The target is a DUF503 domain-containing protein from an unclassified Fusibacter.

Target sequence: MEEDLMTIAVMTVILYTPMCHDLKCKRRIVKSTKDKLSGHFNVSVAECDYHEDYHRALIGIAMIGSDARYLEAKIQTVINFLEKTVTVDFDIVEQTIEKW

Starting nanobody, numbered sequentially along the chain: EVQLVESGGGTVQPGGSLRLSCEVSGTGIRVLYAGWDRQAPGKQRELVATITSSGRTNYADSVKGRFAISRDKDKNTVYLEMNNLKPEDTAVYYCDVIVLFLLTRRLQVSWGQGTQVTVSS

Co-folded model of the target and the binder:
């Protein structure tokens, strides 16, 4: 009797760009990362913090689904994709799944 | 509140070794990223070594094969083993960390006060 509600997954990833000496270098890496994510997944992606810092960037990734377990699997798929395709080191800062 | 305590610096002859430590303390924190920068008088600050929460490391070309960064997650402590030290390694070494506050999910970048390393012949 419980209806399926909209479920939202949010993940934040910090990219480390210690080889960069200016913002142009960092922004190129951020753009590449965002384009790869948007090209492979139905996700919303944005740079969320450290806009003036050329050694790091915080990337937010959001997706919507009807099932939390499906979204948990999608998050893991996105993480595996990042591990294969991103040329800089990164860490997952946070991931959450919320029913709405 | 986050506190960084750097130690292990000093004076050593060429070819010698030193081990730097950076102890990170604070309530409800997790150290995500850590690294060491250095700055010699009249020079730009230079990235030396980094380590992520997953343990991935990177080194400046000038120290590859001589320096090793590591961490102890239980103590929130980061180490830099410096071997085969050269006069050009003389600098103030700074610990640089990104911490996550577990309750608020806020990130904070913190820098140590620096520890002097002097390599003199």
């Amino acid at each position: 009797m419980e209806e399926d509600l909209m479920t939202i997954a949010v993940m934040t990833v910090i990219l480390y760009t210690p080889m960069c000496h200016d913002l142009k270098c960092k922004r190129r890496i951020v753009k590449s990362t965002k384009d790869k994510l948007s090209g492979h997944f139905n996700v919303s992606v944005a740079e969320c913090d450290y806009h003036e810092d050329y050694h790091r960037a915080l990337i937010g990734i959001a997706m919507i689904g009807s099932d939390a377990r499906y979204l948990e699997a999608k998050i893991q798929t996105v993480i595996n994709f990042l591990e294969k395709t991103v040329t800089v080191d990164f860490d997952i800062v946070e991931q959450t799944i919320e029913k709405w | 509140e986050v506190q960084l305590v750097e130690s292990g610096g000093g004076t050593v002859q060429p070819g010698g070794s030193l081990r730097l430590s950076c102890e990170v303390s604070g309530t409800g924190i997790r150290v995500l990223y850590a690294g060491w920068d250095r700055q010699a008088p009249g020079k730009q600050r230079e990235l030396v070594a980094t380590i992520t929460s997953s343990g991935r490391t990177n080194y400046a070309d000038s120290v590859k094969g001589r320096f090793a960064i590591s961490r102890d997650k239980d103590k929130n402590t980061v180490y830099l083993e410096m071997n085969n030290l050269k006069p050009e390694d003389t600098a103030v070494y700074y610990c640089d960390v990104i911490v996550l506050f577990l309750l608020t999910r806020r990130l904070q970048v913190s820098w140590g006060q620096g520890t002097q390393v002097t390599v003199s012949s």

Every structure and binding outcome here is computed, and none has been measured.

Q: True or false: with S53H in CDR2 and L107S in CDR3, the nanobody is predicted to bind less tightly than its parent, the best design so far.

A: True, so the parent stays. Ser53 hydrogen-bonds to target Asp91, and Leu107 packs against target Val93. The variant has no reliable pose, and neither substitution can be blamed alone.

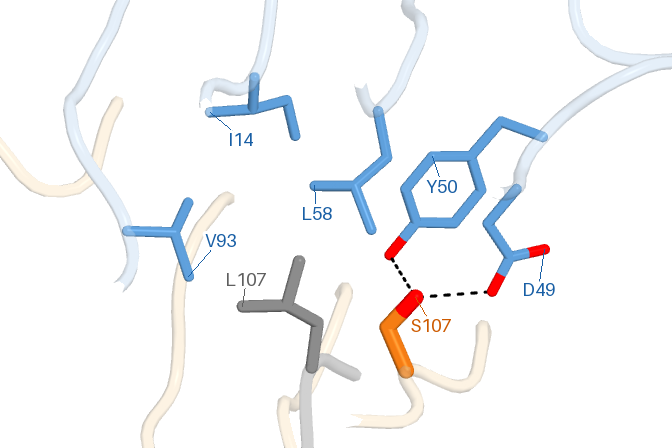
L107S near target Tyr50 and Val93, with the old side chain gray, the new one orange and target residues blue. In every panel, a dashed line is a polar contact in that particular model; the text follows the consensus of the predictions, so the two can differ.

Q: Could you tell me whether Y33D, in CDR1, is likely to hurt the interaction?

A: Yes, weaker binding is predicted, and it is dropped. The ring of Tyr33 rests against target Tyr16. The variant cannot be placed confidently, but a small, charged aspartate is probably a poor replacement for that aromatic surface.

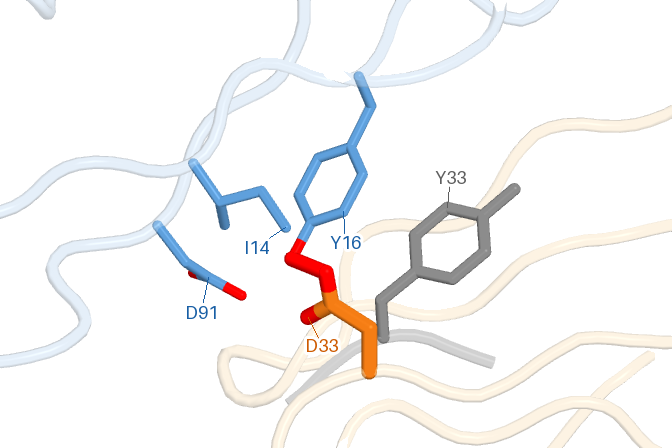
Y33D with target Ile14, Tyr16 and Asp91.

Q: Do L32M and Y33R, both in CDR1, leave predicted binding unchanged?

A: Yes, roughly, and the parent is retained. Leu32 only grazes target Tyr16, Asp91 and Val93, while Tyr33 packs against Tyr16. With no dependable pose for the variant, the contacts cannot explain the tie.

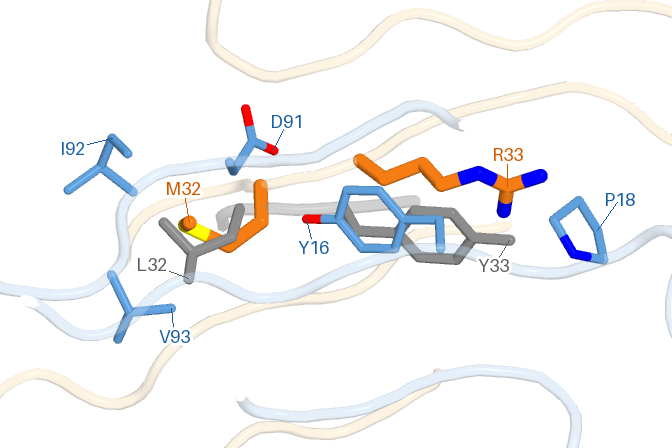
L32M and Y33R with target Tyr16, Asp91 and Val93.

Q: Would the R105Y variant, altered in CDR3, bind better or worse than the parent?

A: Worse, by prediction, so it is set aside. Arg105 packs against target Glu94 and forms a salt bridge with it. Losing the charge may matter in this parent, though the variant's pose is uncertain.

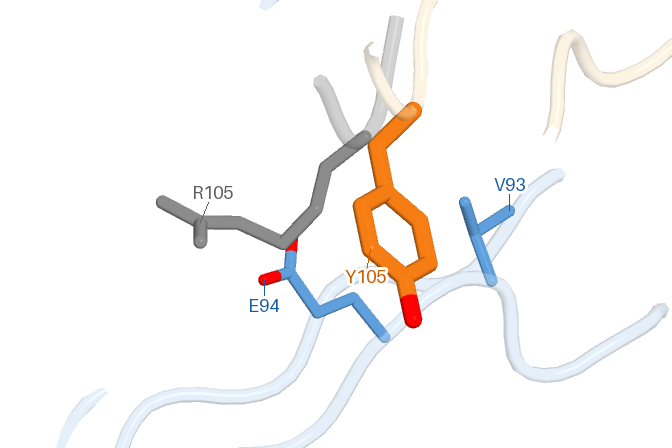
R105Y with target Val93 and Glu94.

Q: True or false: T52I, in CDR2, weakens predicted binding.

A: False; it is far tighter in the model, and this variant becomes the parent. Like threonine, Ile52 lies against target Tyr16 and Asp89, and binder Thr50 now reaches target Pro18. Isoleucine keeps the branched shape while replacing a hydroxyl with hydrocarbon, which probably suits the Tyr16 ring.

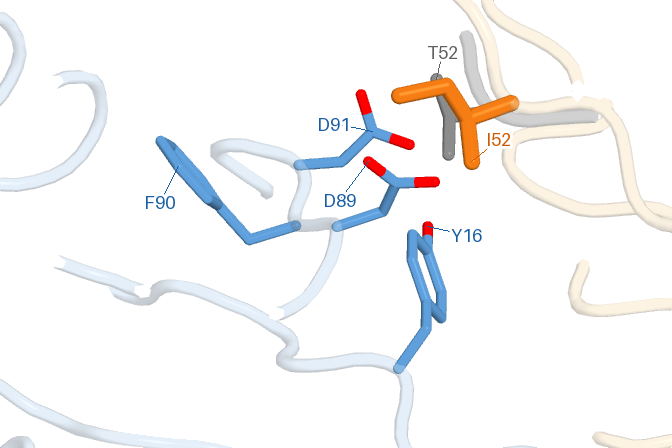
T52I with target Tyr16 and Asp89.

Q: Is S53L, in CDR2, likely to hurt the interaction?

A: Yes, a large loss is predicted, and Ser53 stays. Its hydrogen bond to target Asp91 gives way to a glancing touch from leucine. A carboxylate presumably prefers a hydroxyl partner to a greasy one.

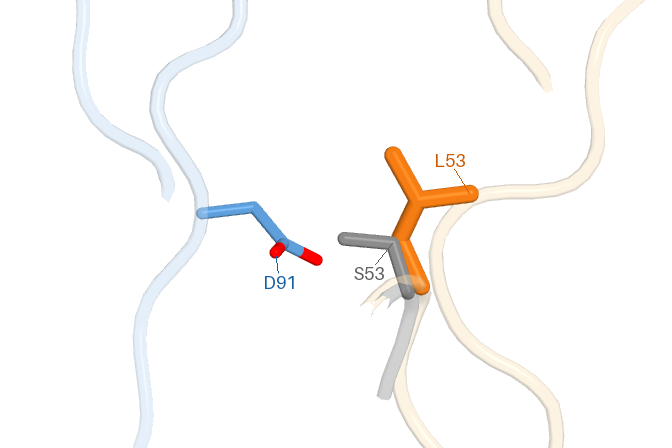
S53L with target Asp91.

Q: Does Y33I, in CDR1, leave binding unchanged?

A: No, predicted binding falls steeply, and the substitution is discarded. The nanobody adopts a different pose, with Ile33 against target Ile14 instead of Tyr16. Hydrophobicity alone seems insufficient to hold the original arrangement.

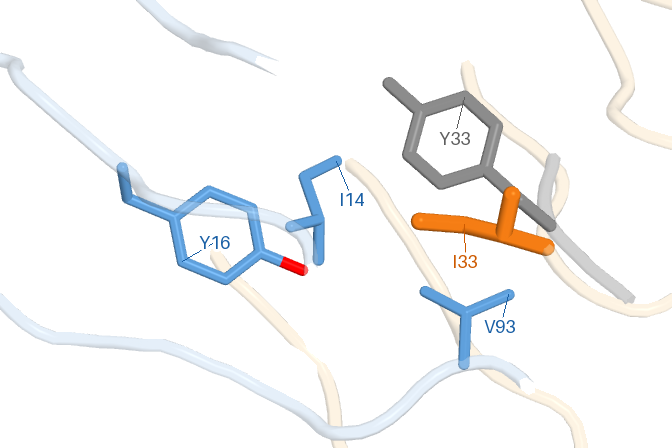
Y33I with target Ile14 and Tyr16, the old binder laid onto the new pose.

Q: Is the V109F variant, changed in CDR3, expected to bind more or less tightly than the parent?

A: Much less tightly in the model, so the parent stands. Val109 touches target Tyr50 and Arg56, whereas phenylalanine keeps only Arg56. Binder Asp96 and Ile98 also lose their salt bridge and packing, respectively, with that arginine, and binder Thr50 leaves target Pro18. The larger ring may crowd this patch.

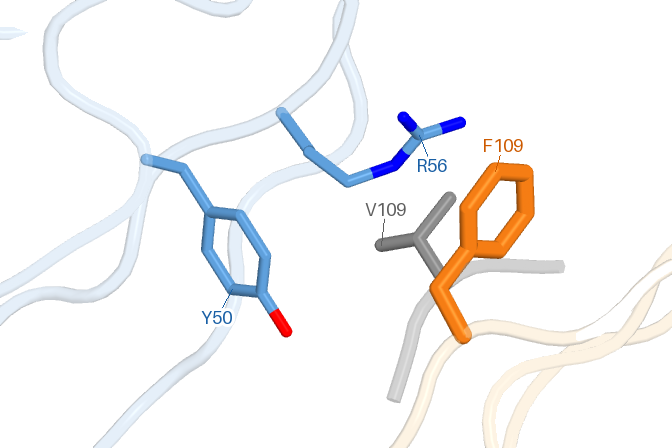
V109F with target Tyr50 and Arg56.

Q: True or false: Y33D in CDR1 with I98V in CDR3 lowers predicted affinity.

A: True, greatly, and neither is kept. Tyr33 contacts target Tyr16, and Ile98 contacts target Ile14, Tyr16 and Arg56. Both side chains shrink, and no trustworthy pose emerges. Y33D was already unfavorable alone, so the effect of I98V is unknown.

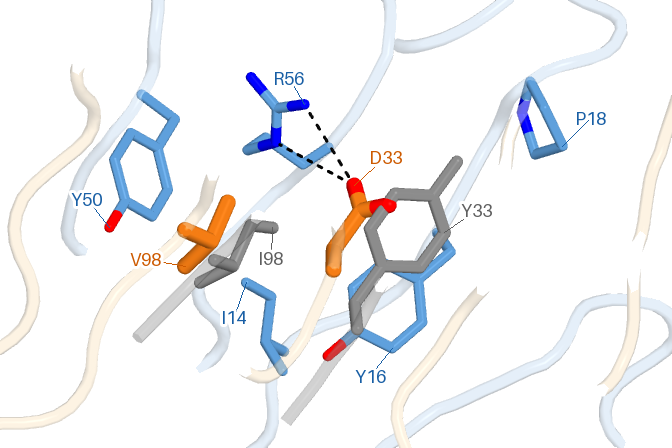
Y33D and I98V with target Ile14, Tyr16 and Arg56.

Q: Would you expect D96E, in CDR3, to hurt the interaction?

A: No, it is predicted to help, and this step supplies the new parent. Either acid forms a salt bridge with target Arg56. Glutamate's extra methylene may allow a more comfortable reach, even though binder Thr50 loses contact with target Pro18.

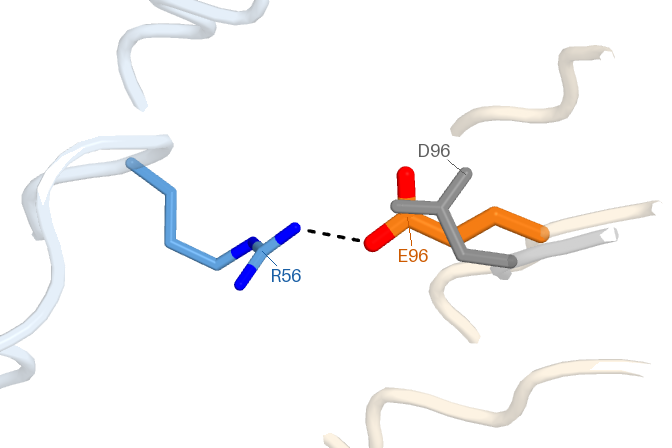
D96E with target Arg56.

Q: Does Y33S, in CDR1, leave binding as it is?

A: No, computed binding drops sharply, so Tyr33 remains. Serine still touches target Tyr16, but the pose shifts. Binder Leu47 leaves target Pro18, binder Ser53 loses its backbone hydrogen bond to target Asp91, and binder Asn58 loses its bond to target Asp89. The tyrosine ring may help seat these other contacts.

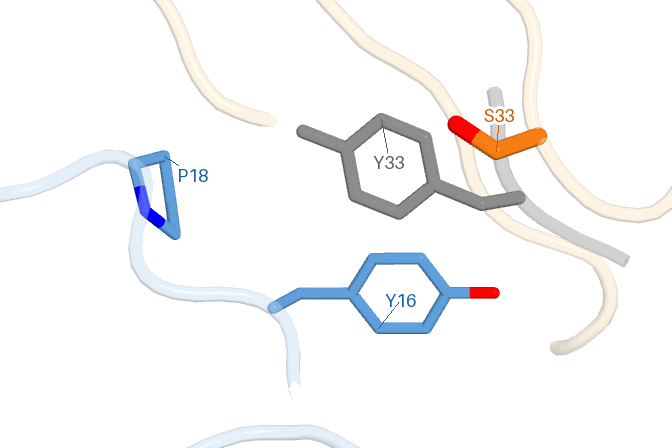
Y33S with target Tyr16 and Pro18.

Q: Would the I98E variant, changed in CDR3, bind better or worse than the parent?

A: Worse, according to the prediction, and it is not adopted. Ile98 packs against target Ile14, Tyr16 and Arg56; glutamate instead hydrogen-bonds to target Tyr16 and Tyr50 and leans on the latter. Target Val93 loses binder Leu107 but gains binder Arg30, Leu32 and Leu100. The new contacts apparently fail to repay the lost nonpolar packing.

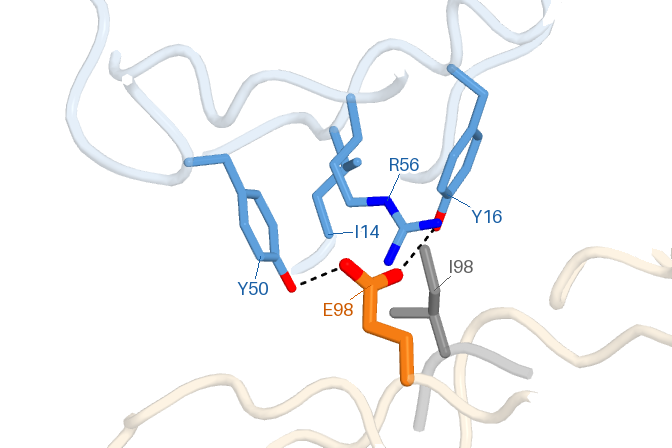
I98E with target Ile14, Tyr16, Tyr50 and Arg56.

Q: True or false: the L107F variant, altered in CDR3, is expected to bind less tightly.

A: True, by a wide margin, so Leu107 is retained. Leucine sits against target Val93, while phenylalanine meets target Glu94 in a different pose. The rigid ring may fit poorly where leucine lies.

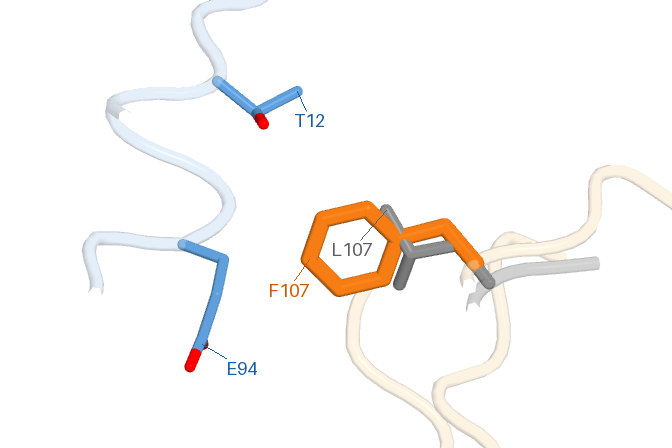
L107F with target Thr12 and Glu94, the old binder laid onto the new pose.

Q: Could you say whether L32Y, in CDR1, is likely to hurt?

A: Yes, it is predicted to hurt badly, and the parent stays. Where leucine merely brushes the target, tyrosine packs against target Asp91 and Val93 and hydrogen-bonds to the Val93 backbone. Binder Asn58 loses its hydrogen bond to target Asp89, but the contacts do not readily explain so large a loss.

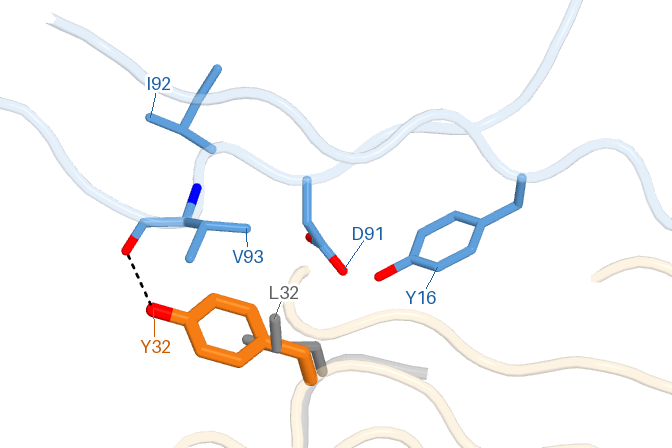
L32Y with target Asp91 and Val93.

Q: Do N58Y in CDR2 and R105Y in CDR3 leave binding unchanged?

A: No, predicted binding goes up, and both are carried forward. Position 58 trades a hydrogen bond with target Asp89 for packing on target Pro18 and Met19, plausible partners for a ring. Tyr105 still packs against target Glu94, without arginine's salt bridge or its hydrogen bond to the target Val93 backbone.

Binder Leu47 gains target His55, and binder Arg56 gains packing on target Asp89. Meanwhile, Ser53 loses its backbone bond to target Asp91, Ile98 leaves target Tyr16, and Val109 leaves target Arg56. R105Y alone fared worse in an earlier parent, but this step cannot separate the two substitutions.

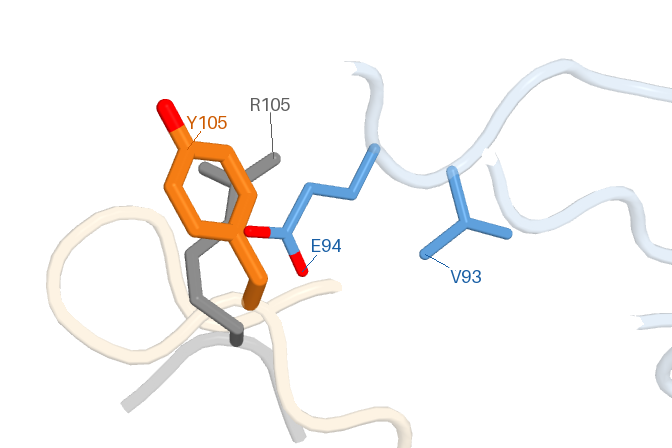
R105Y with target Val93 and Glu94.

Q: Would E96D with I98E, both in CDR3, bind better or worse than the parent?

A: Far worse by prediction, and both are rejected. Glu96 forms a salt bridge with target Arg56, and Ile98 packs against it. The variant's pose is unresolved, though the result agrees with the earlier single substitutions favoring Glu96 and Ile98.

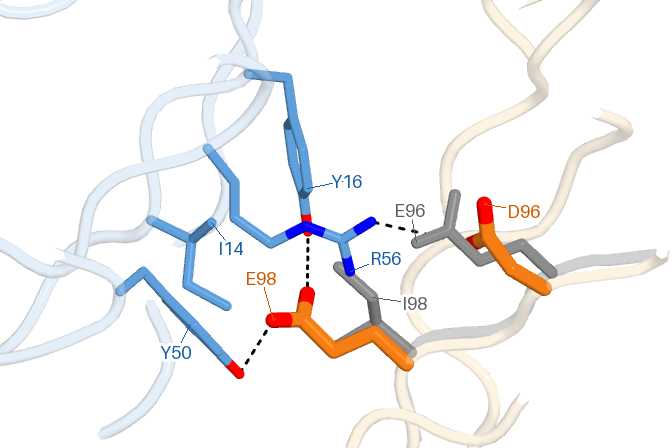
E96D and I98E with target Tyr16, Tyr50 and Arg56.

The best design carries T52I, N58Y, D96E and R105Y. It is predicted to bind far better than the starting nanobody, with moderate confidence in the modelled interface.

Final sequence: EVQLVESGGGTVQPGGSLRLSCEVSGTGIRVLYAGWDRQAPGKQRELVATIISSGRTYYADSVKGRFAISRDKDKNTVYLEMNNLKPEDTAVYYCEVIVLFLLTYRLQVSWGQGTQVTVSS

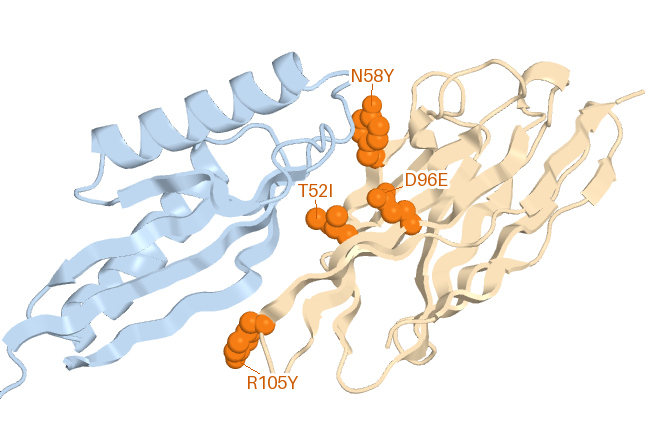
The final complex, with the target pale blue, the binder pale orange and side chains that differ from the start as orange spheres.

The predictions favor covering target Tyr16 with an aromatic Tyr33 and a branched, nonpolar Ile52. Target Arg56 is best served by the long acid Glu96, with Ile98 packed alongside and a hydrogen bond from Tyr33. Target Asp91 suits the small hydroxyl of Ser53, and target Asp89 pairs with binder Arg56. Aliphatic Leu107 and Val109 cover target Tyr50, with Leu107 also on target Val93, while framework Leu47 meets target Pro18 and His55. Tyr58 against target Pro18 and Met19 and Tyr105 against target Glu94 are supported only as a pair.

On the binder, the models argue against aspartate, isoleucine or serine at 33, leucine at 53, glutamate at 98, and the aromatic rings tried at 32, 107 and 109.